# Varying an antibody against SH3 domain-binding glutamic acid-rich-like protein

The antibody Fv studied here covers a patch of helices and loops on SH3 domain-binding glutamic acid-rich-like protein from Neobatrachia. VH lies mostly over the loops, and VL against the helices. All structures and binding outcomes here are computed predictions, not measurements.

Target sequence: MVTRVYTASSSCSTTIKKQQQELMQYLESHNIDCEIVDITMSEEQKQWMYKNIPKDKWPKQGRPLPPQIFNDETYCGDYNAFFEAKESNTVSSFLRIKAK

Starting design: VH: EVQLVQSGAEVKKPGSSVKVSCKASGGTFSNSMISWVRQAPGQGLEWMGAIILTFDAENYAQKFQGRVTITADESTSTAYMELSSLRSEDTAVYYCARVVLGDDLVEYWGQGTLVTVSS VL: NFMLTQPHSVSESPGKTVTISCTRSSGSIGLTDVQWYQQRPGSAPTTVIYEDNKRPSGVPDRFSGSIDSSSNSASLTISGLKTEDEADYYCQSDEFPTVAPVFGGGTKLTVL

Numbering runs sequentially along each chain, without an antibody scheme. Antibody residues are marked VH or VL, and unmarked residues belong to the target.

## 1. VH positions 31 and 105

The mutations are N to V at VH position 31 and L to S at VH position 105. Both original residues graze target C12, and the leucine also brushes T14.

This variant is predicted to bind far worse than the start, which is retained. The valine still grazes C12, the serine brushes only T14, and VH E58 loses its backbone hydrogen bond with R63. These small changes do not readily explain the large drop.

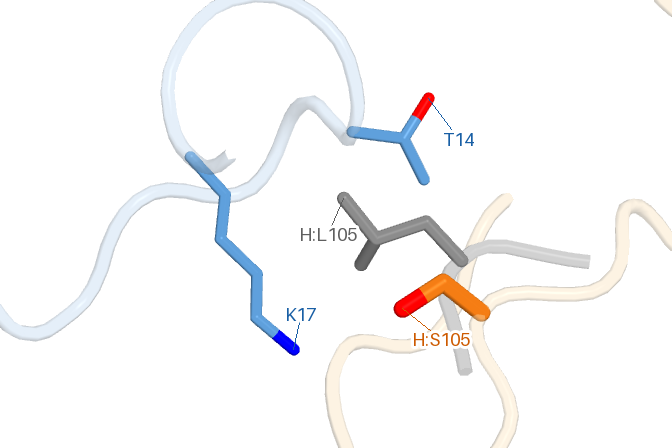
L to S at VH position 105, with the old binder overlaid on the new pose, shows the old side chain in gray, the new in orange, and target T14 and K17 in blue. Dashes in these pictures mark polar contacts in a single prediction; the text goes by what most predictions agree on, which may be fewer bonds.

## 2. VH position 57 and VL position 33

This design pairs A to R at VH position 57 with D to L at VL position 33. The alanine lightly touches Y50, R63 and L65, while the aspartate forms a salt bridge with K18.

With both in the sequence, predicted affinity is lower, so neither is kept. The arginine hydrogen-bonds to the Q61 and R63 backbones, and the leucine rests against T14 and K18. These contacts may not repay the loss of the salt bridge and of hydrogen bonds from VH T54 and VH E58.

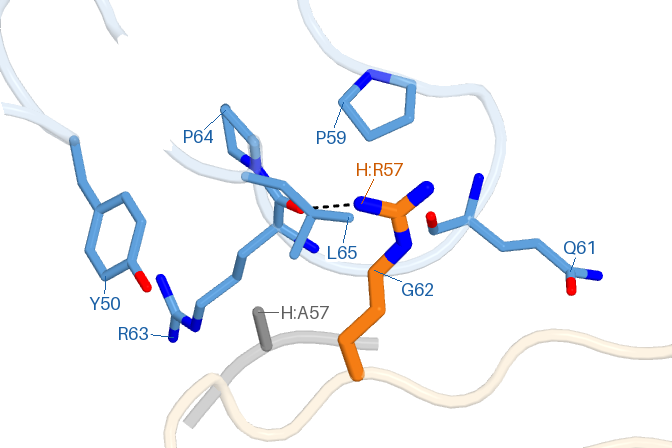
A to R at VH position 57, with target Y50, P59 and Q61 through L65.

## 3. VH positions 58 and 105

Next come E to R at VH position 58 and L to G at VH position 105. The glutamate holds R63 through a salt bridge and a backbone hydrogen bond, and the leucine skims C12 and T14.

The computed outcome is a greatly destabilized complex with no reliable pose, so the start stays. Repulsion between the new arginine and R63 is plausible, though glycine could also loosen CDR-H3.

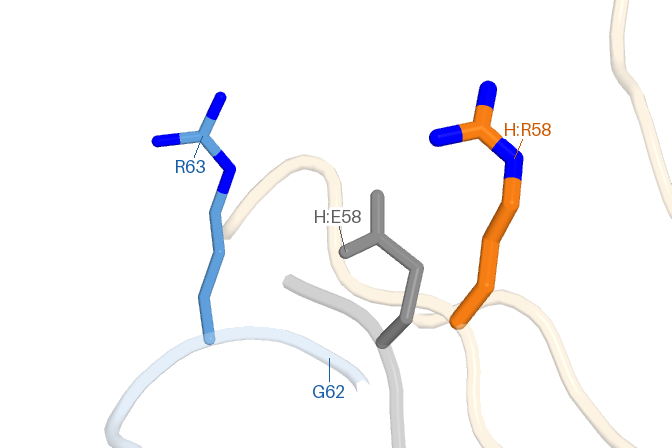
E to R at VH position 58, with target G62 and R63.

## 4. VH positions 57 and 101

A to L at VH position 57 accompanies L to T at VH position 101. The alanine grazes Y50, R63 and L65, and the original leucine lies against S10 and C12.

This variant is predicted to bind worse and is dropped. VH L57 meets G62 and R63, and VH T101 still reaches S10 and C12, but the pose shifts and VH E58 loses its backbone bond. Extra bulk beside R63 may be responsible.

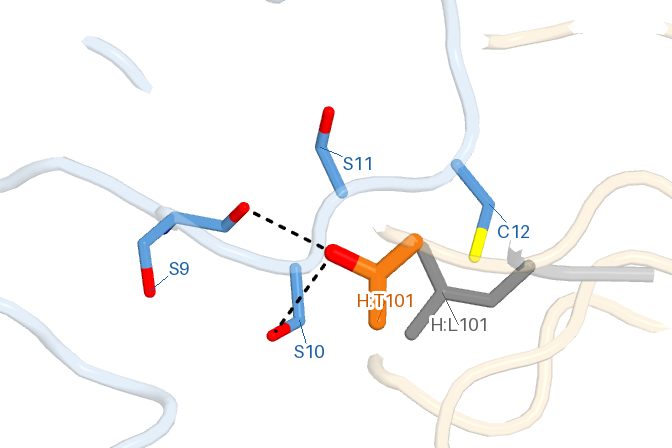
L to T at VH position 101, with target S9 through C12.

## 5. VH positions 33 and 105

Here the mutations are M to W at VH position 33 and L to Y at VH position 105. The methionine presses on C12, which the leucine only brushes.

Once they are in place, expected affinity falls, and the start remains the best design so far. The tryptophan covers C12, S13 and I16, but the tyrosine finds no stable partner. Hydrogen bonds to R63 and Q19 disappear elsewhere, suggesting that the larger rings disturb the fit.

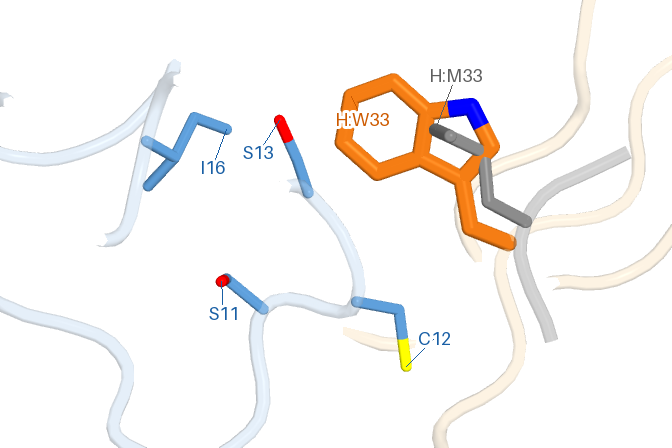
M to W at VH position 33, with target S11, C12, S13 and I16.

## 6. VH position 58 and VL position 95

This design combines E to W at VH position 58 with E to D at VL position 95. The VH glutamate pairs with R63, while the VL glutamate has no lasting target contact.

The mutations are predicted to stabilize the complex, and both are carried forward. The tryptophan gives up the salt bridge but keeps the backbone bond and lies against G62 and R63. VL D95 just reaches T15, while neighboring VL F96 leaves F83 for K18, Q19 and E22. Either mutation could account for the gain.

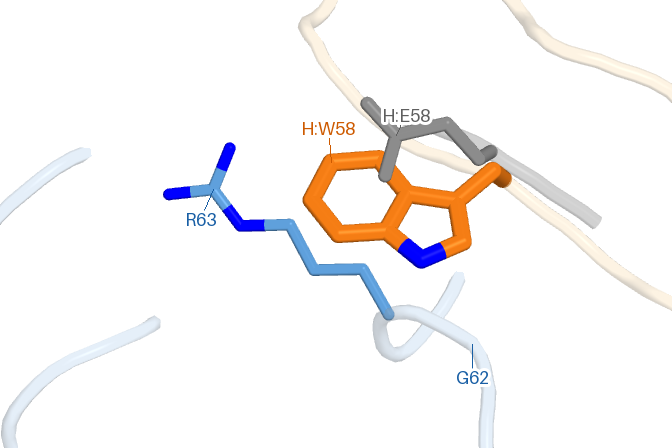
E to W at VH position 58, with target G62 and R63.

## 7. VH position 31

The single mutation N to Y at VH position 31 replaces a residue that grazes C12.

This variant is predicted to bind worse than design 6, so the asparagine stays. The tyrosine also only grazes C12, and the contacts leave the loss unexplained.

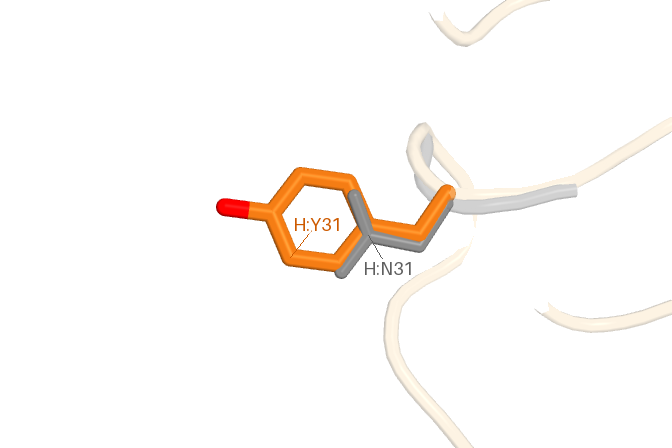
N to Y at VH position 31, with no target residue near enough to draw.

## 8. VH position 55 and VL position 94

F to S at VH position 55 comes with D to N at VL position 94. The phenylalanine nestles among A8, S11, I39 and P66, and the aspartate hydrogen-bonds to T15.

With these mutations, predicted affinity is far lower, and design 6 stands. No dependable pose emerges. Serine probably leaves a largely nonpolar hollow unfilled, and asparagine may weaken the T15 bond, but their effects cannot be separated.

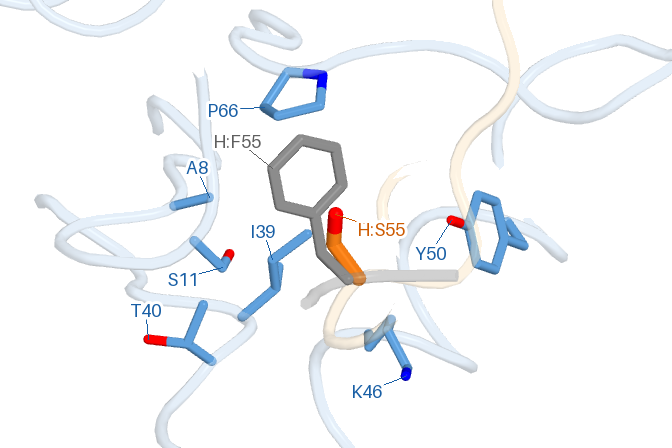
F to S at VH position 55, with target residues including A8, S11, I39 and P66.

## 9. VL position 94

D to S at VL position 94 changes only the residue that touches and hydrogen-bonds to T15.

The modelled outcome is a strongly destabilized complex, so the aspartate is retained. The pose is uncertain, but a short, neutral serine probably cannot reproduce the carboxylate's hold on T15.

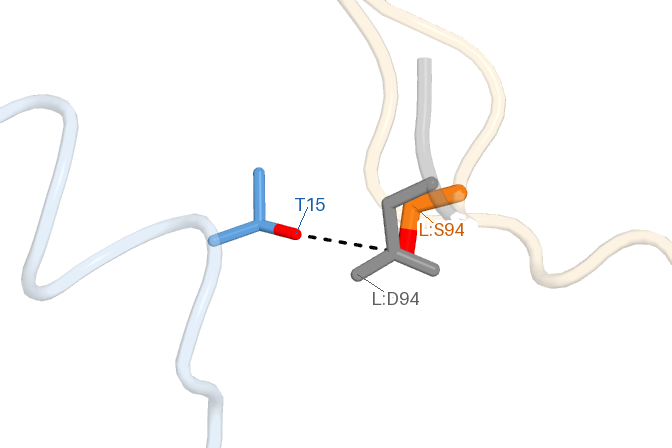
D to S at VL position 94, with target T15.

## 10. VH position 58 and VL position 96

The mutations are W to E at VH position 58, a reversion, and F to L at VL position 96. The tryptophan covers G62 and R63, and the phenylalanine contacts T15, K18, Q19, E22 and Y79.

This variant is predicted to bind far better than design 6 and becomes the best design so far. The glutamate regains its R63 salt bridge, while the leucine sits against Q19 and Y79 and keeps a backbone bond to Q19. Restored charge pairing and a less bulky fit may both contribute.

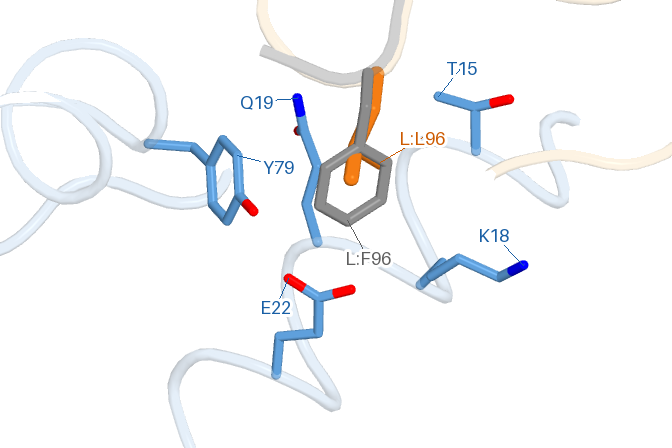
F to L at VL position 96, with target T15, K18, Q19, E22 and Y79.

## 11. VH position 105 and VL position 31

L to F at VH position 105 joins L to K at VL position 31. The VH leucine now rests on C12, and the VL leucine skims K18.

Once both are present, computed affinity is far lower, so design 10 stays. The phenylalanine contacts T14 instead, the lysine grazes K18 and F83, and VH E58 loses its bonds to R63. Uncovering C12 or placing a positive charge near K18 could be costly.

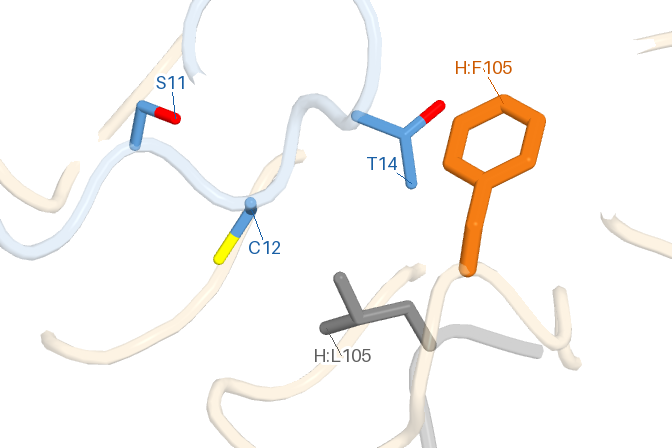
L to F at VH position 105, with target S11, C12 and T14.

## 12. VH position 55 and VL position 96

This design has F to I at VH position 55 and L to R at VL position 96. The phenylalanine touches A8, I16, I39 and P66, and the leucine touches Q19 and Y79.

The predicted stability of the complex is about unchanged, and neither mutation is adopted. The isoleucine retains I39 and P66, while the arginine adds a salt bridge with E22 and hydrogen bonds to Y79 and the K18 backbone. Polar gains may offset lost packing.

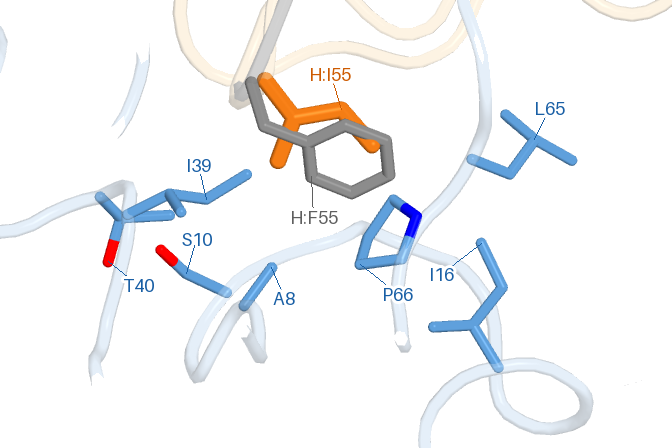
F to I at VH position 55, with target residues including A8, I16, I39 and P66.

## 13. VH positions 31 and 57

N to S at VH position 31 is paired with A to D at VH position 57. The asparagine brushes C12, and the alanine lies against R63.

This variant is predicted to bind far worse and is set aside. The serine skims S10 through C12, and the aspartate bonds to the R63 backbone, but the pose moves and VH D56 loses its K46 salt bridge. A third consecutive acidic residue may unsettle CDR-H2.

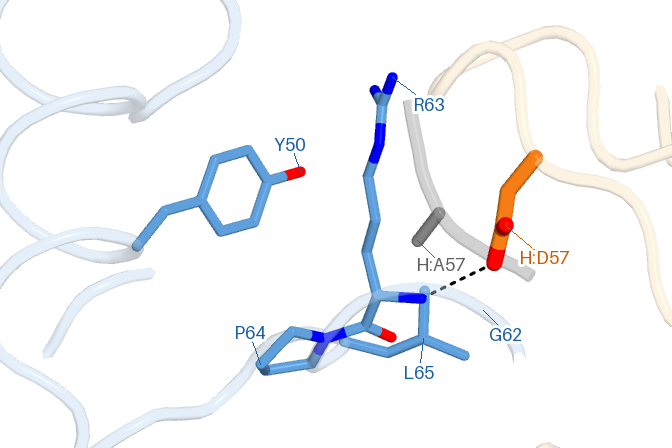
A to D at VH position 57, with target Y50 and G62 through L65.

## 14. VH positions 32 and 55

Here S to R at VH position 32 accompanies F to L at VH position 55. The serine grazes C12, and the phenylalanine sits among A8, I16, I39 and P66.

With this pair, expected affinity is lower, leaving design 10 in place. The arginine merely brushes C12, the leucine keeps only P66, and VH D56 swaps its K46 salt bridge for one with R63. Poorer filling of the hollow is a likely contributor.

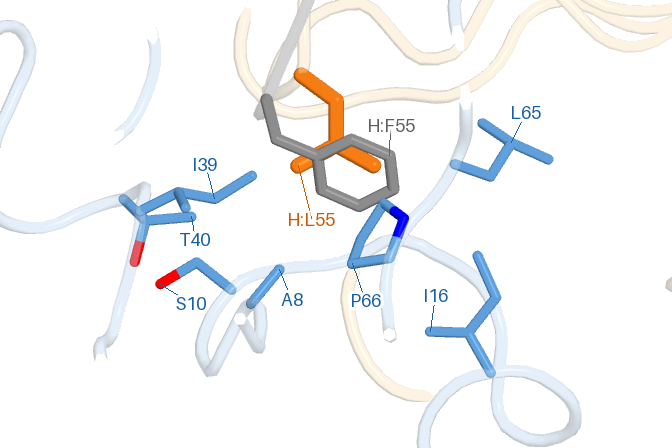
F to L at VH position 55, with target residues including A8, I16, I39 and P66.

## 15. VH position 52

I to F at VH position 52 replaces a side chain that only just reaches L65.

The mutation is predicted to stabilize the complex and is carried forward. The ring lies against I16 and L65, and VH F55 gains S11 and L65, although VH M33 leaves C12. The larger side chain probably fills nonpolar space that isoleucine leaves open.

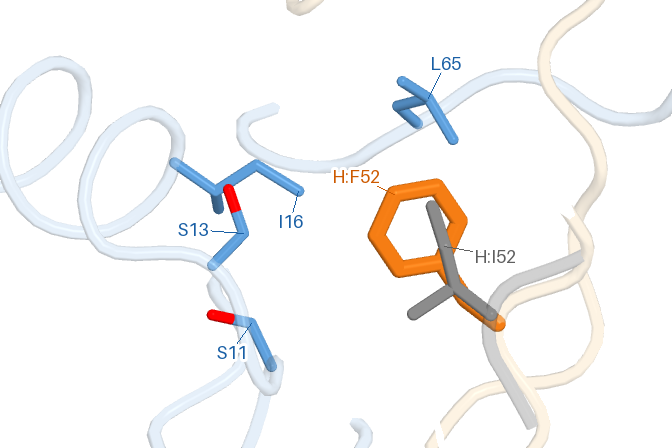
I to F at VH position 52, with target S11, S13, I16 and L65.

## 16. VL position 51

E to Y at VL position 51 alters a residue resting on T14.

This variant is predicted to bind about as well as design 15, which is retained. The tyrosine also rests on T14, and VH L105 picks up S13. The T14 contact apparently does not require a negative charge here.

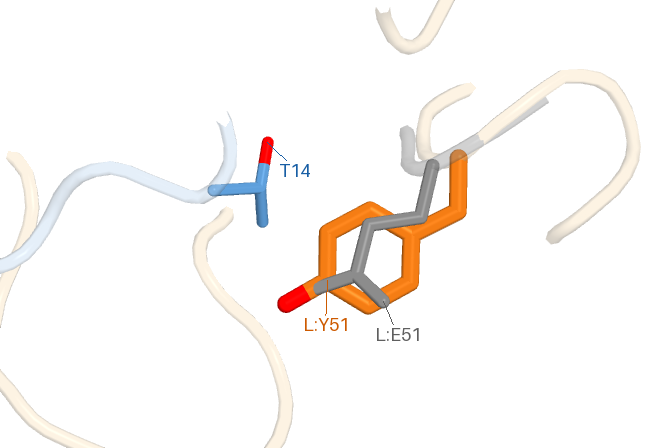
E to Y at VL position 51, with target T14.

## What this target wants from a binder

Design 15 is the best overall, with far better predicted binding than the start. It carries I to F at VH position 52, E to D at VL position 95 and F to L at VL position 96.

Final design: VH: EVQLVQSGAEVKKPGSSVKVSCKASGGTFSNSMISWVRQAPGQGLEWMGAIFLTFDAENYAQKFQGRVTITADESTSTAYMELSSLRSEDTAVYYCARVVLGDDLVEYWGQGTLVTVSS VL: NFMLTQPHSVSESPGKTVTISCTRSSGSIGLTDVQWYQQRPGSAPTTVIYEDNKRPSGVPDRFSGSIDSSSNSASLTISGLKTEDEADYYCQSDDLPTVAPVFGGGTKLTVL

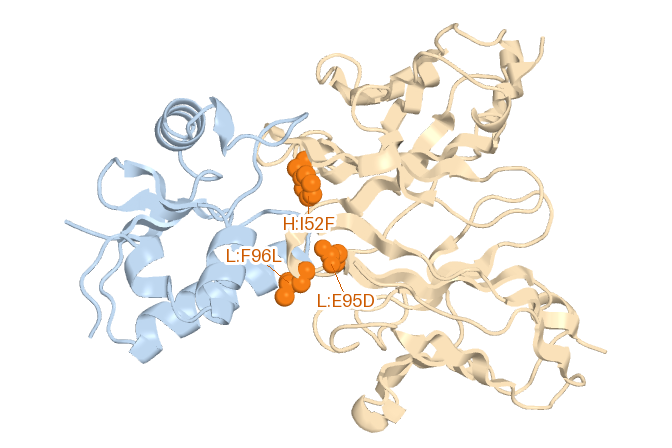
The whole final complex shows the target in pale blue, the antibody in pale orange, and side chains that differ from the start as orange spheres.

In VH, the predictions favor a CDR-H2 that combines nonpolar bulk with acidic residues. Phenylalanines at VH positions 52 and 55 cover I16, I39, L65 and P66, while VH D56 and VH E58 pair with K46 and R63. In VL, they favor aspartate at position 94 against T15. The best design also has VL D33 paired with K18 and VL L96 against Q19 and Y79.

The predictions argue against serine at VL position 94 and tyrosine at VH position 31. More tentatively, because these mutations come in pairs, they discourage shrinking VH F55, enlarging VH A57, replacing VH L105, or putting arginine at VH position 58 opposite R63.